Scientist: The target is 5-oxoprolinase subunit PxpA from Paenibacillus: MGARNGKIGEWTLLRIDLNCDMGEAFGAYRLGRDAELLDYVSSASIACGFHAGDPATMRSTVQLCLRKGVAIGAHPGLPDLQGFGRREMAITPAEAYELTLYQLGALQAFVHAEGGRLQHVKPHGALYHMAAKRHDLAAAIAAATLSVSAELTLFGPPGSELL

The starting minibinder is: DDDVVIDEDGNVPAYRIDLSLDEDDGGRLKVEASPVRYKNPENVKGVKPFTPERLAELVDKLQALADDPDATFDDLLAVLEEFSN

The predicted pose of the binder on its target:
């Protein structure tokens, strides 16, 4: 078995999905720099209105991603705007299911209205980290994801319960 | 290369690199890399093929930016441009 030089056989190439958070106050990048970043990434995780984002921002971010050929994922967070969803909250698996499903549904509506399709779900902040350590929350988020579409991929930290 | 490799379960294996900002650390870049398997071939349209060596180089450069408190958004764009071909 010999790989040829130059364009090597498919088994030696890796597909890379470069993902970024979008539709939030992404620090100093918010002021028009989203479009610059979107020229280089292959997917974006769009805030769904709880930790950041709002209907106008969600709509315009979806439109921009579709225009640039960037795959779209939902970025659901805890209902903690002031803490940017980064403060742990005591929530039940039922609440994790409900808040995830609600936010996915909201973003899905904008994506569907623009003729696109959701690729993934990446929980934000404390929700991401809590679910990475707690199987019951991870299972609830996965169930909400599946309720929206069986084709969605749920992102999680390496070695986590979300995976 | 338009070839999408599909595994025996019908999924498309890929490697995900997440870029985010840590607002608690002044908007510092955070990088997380993980294997991923996409369930729909349409979900990898923008995903580019890399050799393992080129992937390692990209990850190393992104991590160096994450470790550098003086790194800027323009520094990030320069790294991404280098690997965009």
């Amino acid at each position: 078995m010999g790989a040829r030089n130059g364009k090597i056989g498919e088994w030696t190439l890796l597909r890379i999905d470069l993902n970024c958070d979008m539709g939030e106050a992404f620090g100093a990048y918010r002021l028009g720099r989203d479009a610059e970043l979107l020229d280089y990434v292959s997917s974006a995780s769009i805030a769904c209105g709880f930790h950041a984002g709002d209907p106008a921002t969600m709509r315009s971010t979806v439109q921009l991603c579709l225009r640039k050929g960037v795959a779209i994922g939902a970025h659901p967070g805890l209902p903690d705007l002031q803490g940017f969803g980064r403060r742990e909250m005591a929530i039940t698996p039922a609440e994790a299911y409900e808040l995830t499903l609600y936010q996915l549904g909201a973003l899905q509506a904008f994506v569907h209205a623009e003729g696109g399709r959701l690729q993934h779900v990446k929980p934000h902040g404390a929700l991401y980290h809590m679910a990475a350590k707690r199987h019951d929350l991870a299972a609830a988020i996965a169930a909400a994801t599946l309720s929206v579409s069986a084709e969605l991929t749920l992102f999680g930290p390496p070695g986590s319960e979300l995976l | 290369d338009d070839d999408v490799v599909i595994d025996e379960d019908g999924n498309v294996p890929a490697y995900r690199i997440d870029l985010s900002l840590d607002e608690d650390d002044g908007g510092r870049l955070k990088v997380e890399a993980s294997p991923v398997r996409y369930k729909n071939p349409e979900n990898v349209k923008g995903v580019k093929p890399f050799t393992p060596e080129r992937l390692a180089e990209l990850v190393d450069k992104l991590q160096a930016l994450a470790d550098d408190p003086d790194a800027t958004f323009d520094d990030l764009l320069a790294v991404l441009e280098e690997f965009s071909n």

All structures and binding changes here are computed predictions, not measurements.

Were the binder to carry S34G/V47F, how would it fare against the starting design?

Colleague: Likely better, so this becomes the incumbent. The binder's Val47 lies in a loop against the target's Arg15, Ile16 and Asp17. The larger Phe47 keeps those contacts, reaches Ser42 and adds a backbone hydrogen bond to Arg15. Gly34, in the binder's second strand, only grazes the target's Pro158, where serine rested. Fuller coverage at 47 or relief of crowding at 34 could explain the gain.

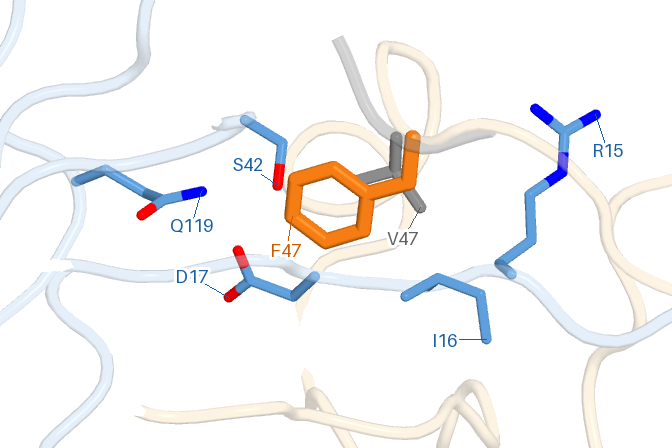
V47F beside target Arg15, Ile16, Asp17 and Ser42, with the old side chain gray, the new one orange and target residues blue. Dashes in these pictures mark polar contacts in a single prediction; some don't hold up in repeat predictions, and the text doesn't count them.

Scientist: Would the R16L/D18P/E23F/F47L variant bind less well than the incumbent?

Colleague: No, about as well in the prediction, though the pose shifts. In the binder's first strand, Leu16 gives up arginine's hydrogen bond to target Gly156, and Pro18 loses the salt bridge to Lys122. Phe23 makes a backbone hydrogen bond to the target's Arg86, while Leu47 settles against Ile16 and Leu18. Gains may offset losses. The incumbent stays, as it does after any tie.

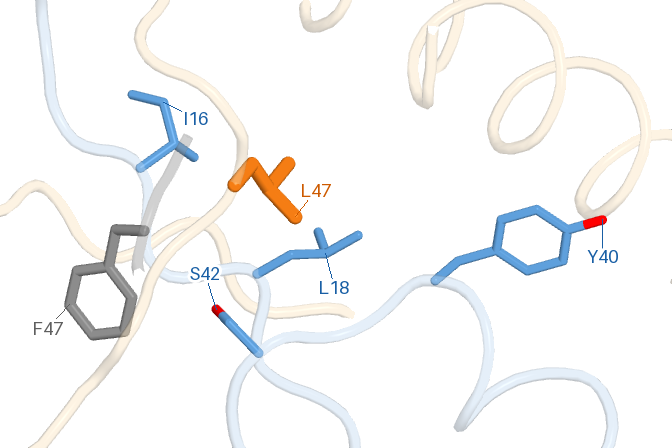
F47L near target Ile16, Leu18, Tyr40 and Ser42, with the old binder laid onto the new pose.

Scientist: If you tried V4I/Y38F, what would you anticipate?

Colleague: Essentially no change in predicted binding. Ile4 merely brushes the target's Arg15. Without its hydroxyl, the binder's Phe38 cannot hydrogen-bond to target Asp17, but it still lies against Asp17 and Phe155, suggesting the ring matters more than that bond.

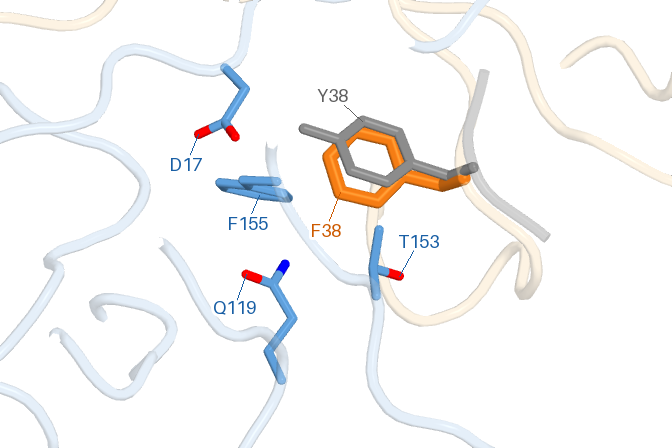
Y38F among target Asp17, Gln119, Thr153 and Phe155.

Scientist: Imagine a version differing from the incumbent only by K48Q/S84K. How would its affinity compare?

Colleague: The predicted affinity is comparable. Binder residue 48 bonds to the target's Ile16 through its backbone, which glutamine does as readily as lysine. At the end of the binder's second helix, Lys84 leans on target Tyr40 as serine did.

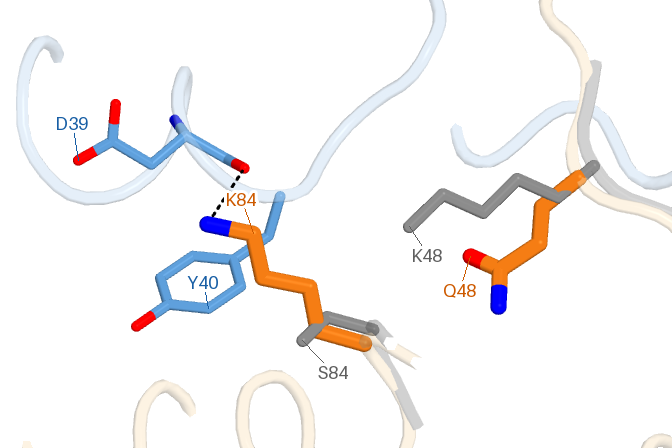
K48Q/S84K with target Asp39 and Tyr40.

Scientist: Does A33I/F50M/D74Q/E81V weaken or strengthen the binder's grip?

Colleague: Neither, the modelled grip is essentially unchanged. Met50 preserves phenylalanine's backbone bond to target Leu14 and its hydrophobic contact with Ile16, and Ile33 remains peripheral. On the binder's second helix, Gln74 loses the salt bridge to target Arg33 and Val81 the hydrogen bond to Tyr40, so both links look dispensable.

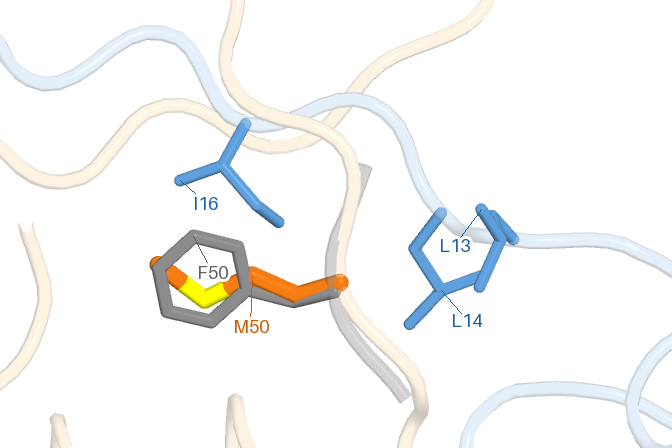
F50M beside target Leu13, Leu14 and Ile16.

Scientist: With K48Q/P52A, is binding tightened or loosened?

Colleague: Seemingly neither, by the prediction. Gln48 again keeps the backbone bond to target Ile16. Pro52, in the binder's first helix, only skims the target's Trp11 and Thr12, so alanine probably forfeits little by losing touch with them.

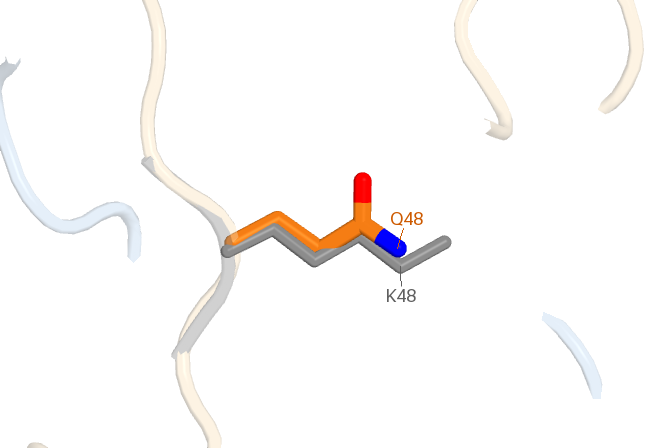
K48Q, with no target residue close enough to be drawn.

Scientist: Were the binder to carry P35M/L80I, how would it fare?

Colleague: Likely on par with the incumbent. In the binder's second strand, Met35 loses proline's contact and backbone bond with target Gly159. On the second helix, Ile80 stays against target Tyr40 and also reaches Leu18, a hydrophobic match that may compensate.

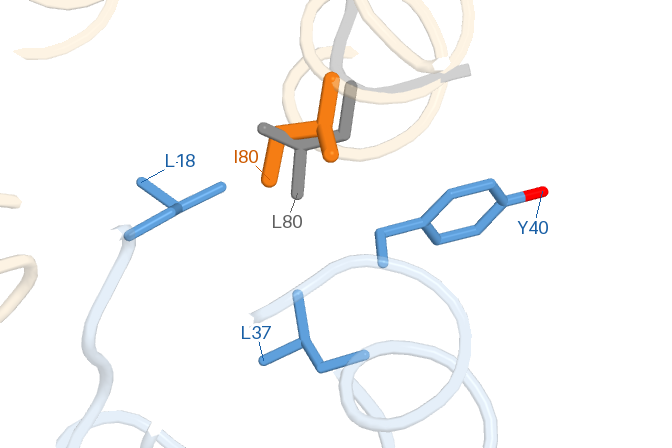
L80I with target Leu18, Leu37 and Tyr40.

Scientist: Would D18F/L21A/A56V/L80K bind less well?

Colleague: Yes, far less well, the prediction says. Phe18 replaces the binder's salt bridge to target Lys122 with a bulky ring against Asn19, Lys122 and Phe155. Lys80 brings a charge to the target's hydrophobic Leu18 and Tyr40. Ala21 makes only glancing contacts, and Val56 none that last. Since Pro18 also lost that bridge without an overall decline, I suspect crowding at 18 or the charge at 80, though neither is isolated.

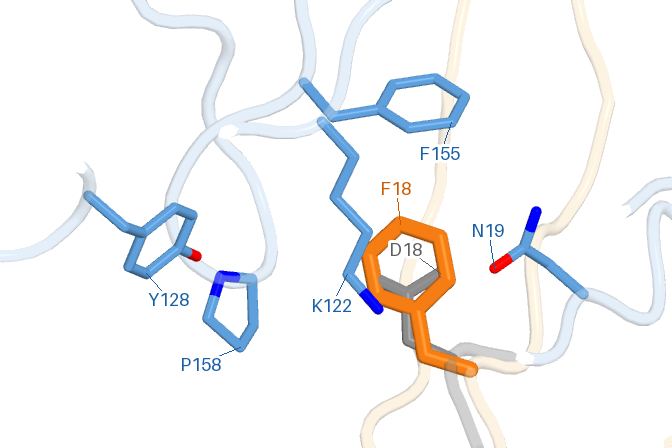
D18F among target Asn19, Lys122, Tyr128, Phe155 and Pro158.

Scientist: What would you anticipate from E23P/K30Q?

Colleague: Essentially no change in computed binding. Binder loop residue 23 trades contact with the target's Arg86 for contact with Phe84, a reasonable neighbour for proline's nonpolar ring. Gln30 scarcely reaches Arg86, and lysine had no lasting contact to lose.

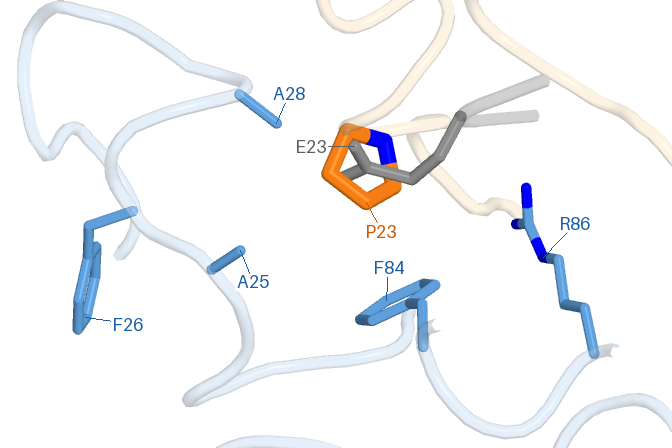
E23P near target Phe26, Phe84 and Arg86.

Scientist: Imagine the incumbent with only R16Y/L80Y changed. How would its affinity compare?

Colleague: Its predicted affinity is much lower. The binder's Arg16 stretches across target Asp17, Asn19, Phe155 and Pro158 and hydrogen-bonds to the Gly156 backbone, whereas tyrosine makes only faint contacts. Tyr80 touches more than leucine did, adding target Leu18 and Leu37, yet the binder's Leu19 loses its contacts with Leu18 and Cys20. Leucine was tolerated at 16 alongside other mutations, so poorly fitting rings may matter more than the missing arginine.

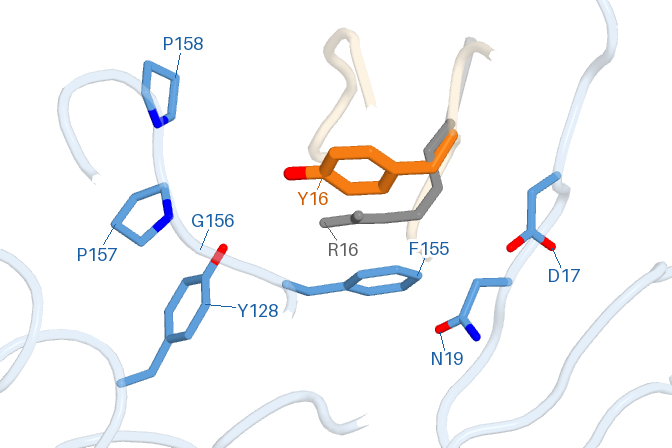
R16Y with target Asp17, Asn19, Tyr128, Phe155, Gly156 and Pro158.

Scientist: Does D24E/D74Y weaken or strengthen the grip?

Colleague: Neither, as modelled. Binder loop residue 24 stays at the fringe of target Arg86. Tyr74 drops the salt bridge to Arg33 and just grazes Glu36, as Gln74 did, which again suggests that this bridge contributes little.

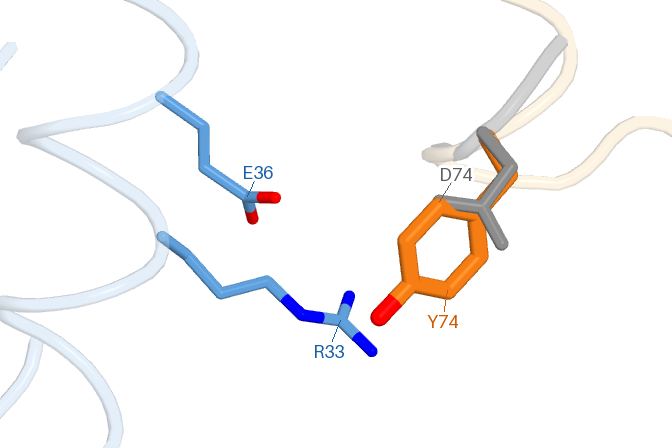
D74Y near target Arg33 and Glu36.

Scientist: With P13A/E81R, is binding tightened or loosened?

Colleague: Seemingly neither in the model. In the binder's first strand, Ala13 gives up proline's contact with target Trp11. Arg81 reverses a charge but still rests on the target's Tyr40 and hydrogen-bonds to it, as a long polar side chain of either sign can with a neutral tyrosine.

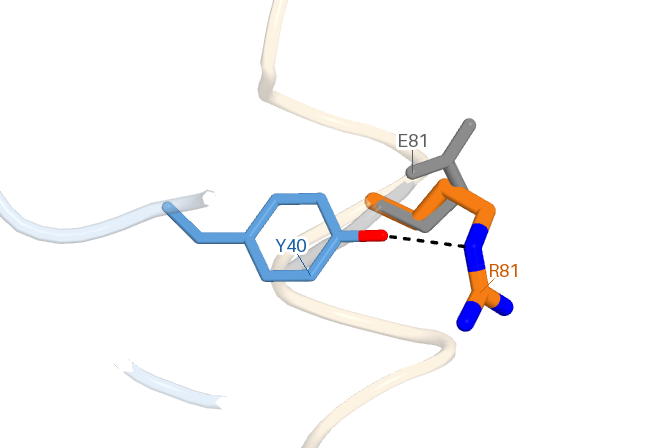
E81R beside target Tyr40.

Scientist: How would a binder carrying A14D/I17Y/G34L/D74Y fare?

Colleague: Likely far worse than the incumbent, with a shifted pose. Tyr17 retains the backbone pairing with target Asp17 and Asn19, but its side chain lies against Ile16 instead of Leu18. Leu34 adds bulk near the target's Gly156 to Pro158 without nestling in, and the binder's Arg16 loses its hold there. Asp14 still touches target Arg15, while Tyr74, tolerated earlier, has no lasting contact. Extra size at 17 or 34 is a plausible cause.

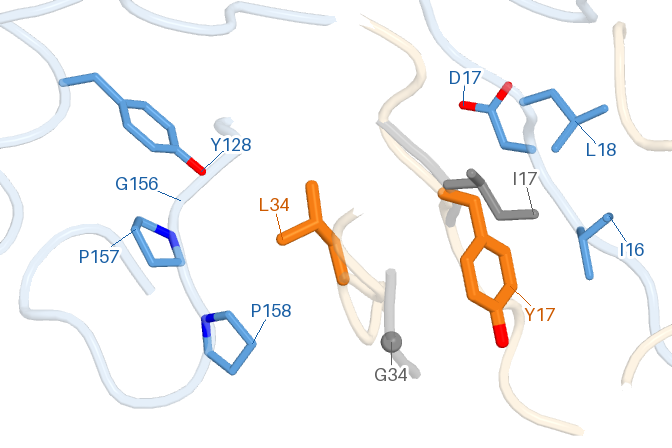
I17Y/G34L with target Ile16, Asp17, Leu18, Gly156, Pro157 and Pro158.

Scientist: Would K30Y/K48R/L76D/E81P bind less well?

Colleague: Yes, it is predicted to bind less well, and the pose moves. Tyr30 has no lasting target contact, and Arg48 keeps the backbone bond to target Ile16. Asp76 loses a slight touch with Leu37, and Pro81 the hydrogen bond to Tyr40, which Val81 managed without. Those changes explain little. A proline and a charge replacing leucine may instead unsettle the binder's second helix.

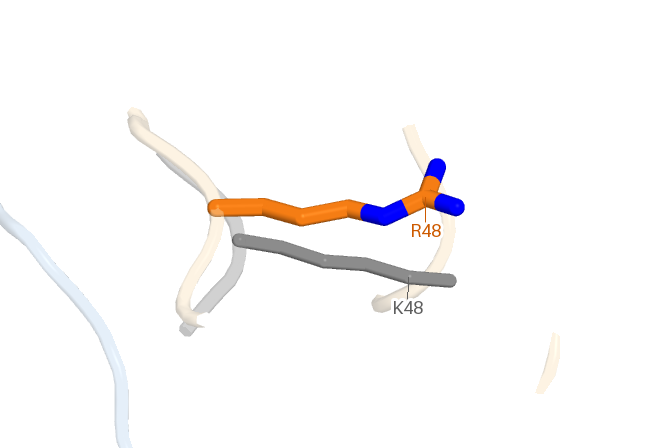
K48R, with no target residue near enough to be drawn.

Scientist: What would you anticipate if you tried L55Q/L80Y?

Colleague: A decline in predicted binding. Gln55, on the binder's first helix, puts a polar amide against the target's hydrophobic Leu14 and Ile16. Tyr80 again reaches target Leu18 and Leu37 as well as Tyr40, while the binder's Arg16 loses several contacts. Both variants with Tyr80 decline, hinting that it is too bulky, though it never appears alone.

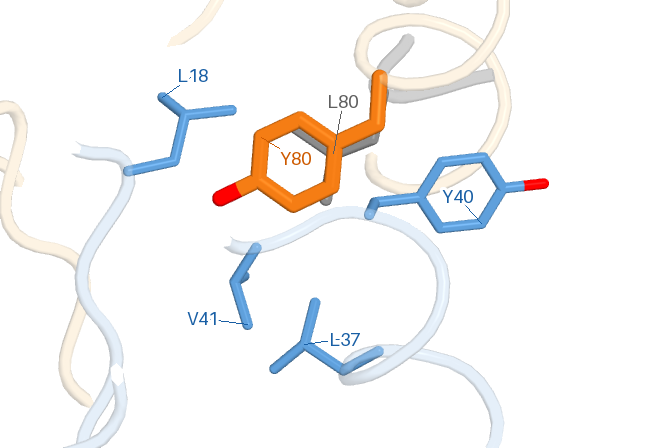
L80Y among target Leu18, Leu37, Tyr40 and Val41.

Scientist: Imagine D22S/K30L/D74E/L80M as the only differences. How would affinity compare?

Colleague: It is expected to be roughly unchanged. The binder's Ser22 exchanges a salt bridge to target Arg86 for a backbone hydrogen bond, Glu74 preserves the bridge to Arg33, and Leu30 makes no lasting contact. Met80 touches the same target residues as Tyr80 did, so a flexible, nonpolar chain may simply fit there more easily.

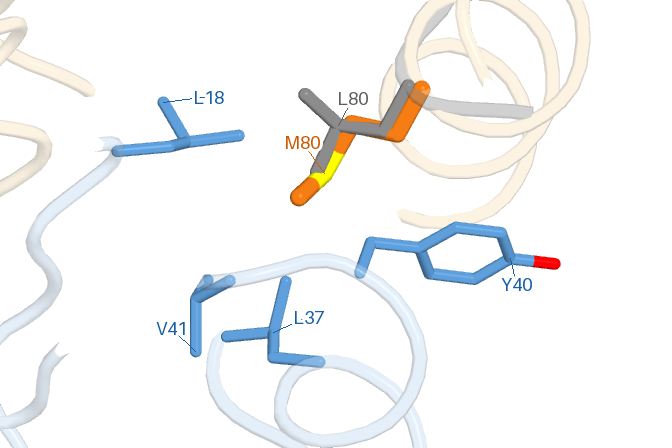
L80M among target Leu18, Leu37, Tyr40 and Val41.

Scientist: Does N43D/F47L/K48Q/L55V weaken or strengthen the grip?

Colleague: It strengthens the predicted grip, and this variant becomes the incumbent. In the binder's long loop, Asp43 turns a hydrogen bond with target Arg117 into a salt bridge, though it drops those to Thr153 and Gln119. Leu47 still covers Arg15, Ile16 and Asp17, and Gln48 keeps its backbone bond. Val55 touches target Leu14 and Ile16 as Gln55 did, but with matching hydrophobic chemistry. The binder's Asp24 also gains a bridge to Arg86. Leu47 and Gln48 both appeared in ties, so Asp43 and Val55 are tempting explanations, but neither is isolated.

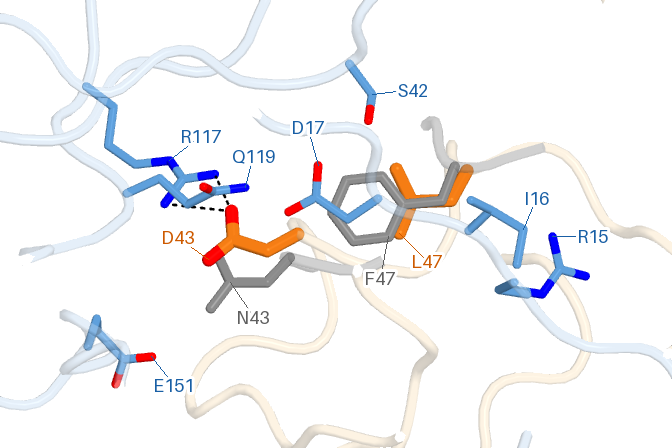
F47L/N43D with target Arg15, Ile16, Asp17, Arg117 and Gln119.

Scientist: With G34P/N40S on that new incumbent, is binding tightened or loosened?

Colleague: Greatly loosened, by the look of the prediction. Pro34 presses against target Pro158, and the binder's Arg16 loses both its contact with Pro158 and its bond to Gly156, as happened with Leu34. Ser40 sheds only faint loop contacts with the target's Arg117, Glu151 and Thr153. Proline's rigid ring may crowd the site or distort the binder's strand, although the two mutations cannot be separated.

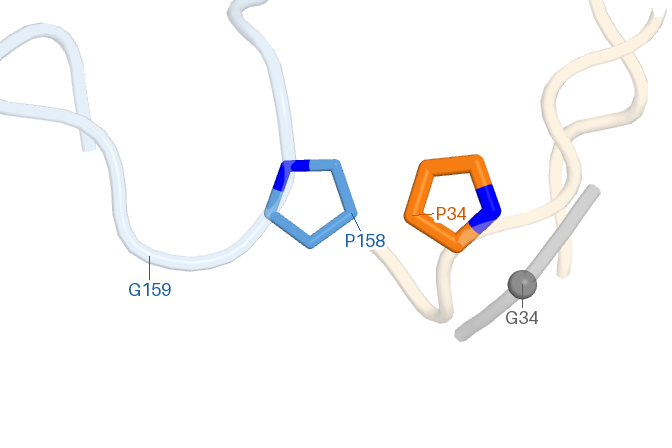
G34P beside target Pro158 and Gly159.

Scientist: Which design is best overall?

Colleague: The one with S34G/N43D/V47L/K48Q/L55V relative to the start. It is predicted to bind far better than the starting design, with a confidently modelled interface.

Its sequence is: DDDVVIDEDGNVPAYRIDLSLDEDDGGRLKVEAGPVRYKNPEDVKGLQPFTPERVAELVDKLQALADDPDATFDDLLAVLEEFSN

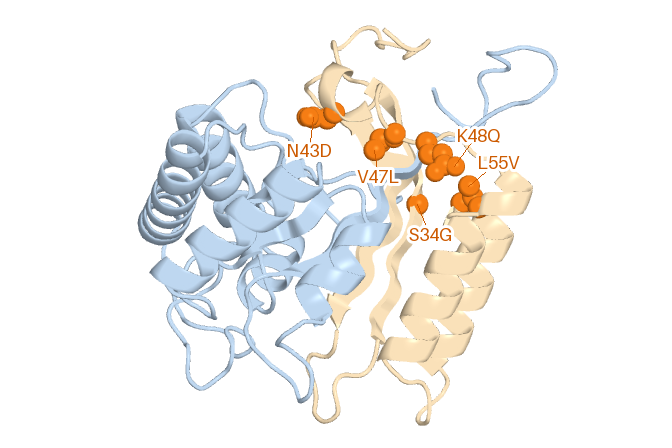
The whole final complex, with the target pale blue, the binder pale orange and side chains that differ from the start as orange spheres.

Scientist: So what does this target want from a binder?

Colleague: The predictions favor backbone pairing with its exposed strand. Binder Tyr15, Ile17 and Leu19 pair along target Arg15 to Asp21, while binder residues 48 and 50 bond to Ile16 and Leu14. Around that pairing they favor hydrophobic side chains: leucine or phenylalanine at binder position 47, phenylalanine or methionine at 50, valine or leucine at 55, and leucine, isoleucine or methionine at 80, facing target Tyr40.

Near the target's Phe155 to Gly159, the best design keeps the binder's Arg16, an aromatic ring at 38 and glycine at 34. Its acidic residues meet target arginines, with Asp43 at Arg117 and Asp22 and Asp24 at Arg86. Binder positions 48 and 74 accept varied side chains.

The predictions argue against aromatic rings at binder positions 16, 17 and 18, leucine or proline at 34, glutamine at 55, lysine or tyrosine at 80, and aspartate at 76 or proline at 81. Each of those comes with other mutations, so treat them as suspects, and favor a good fit over simply touching more of the target.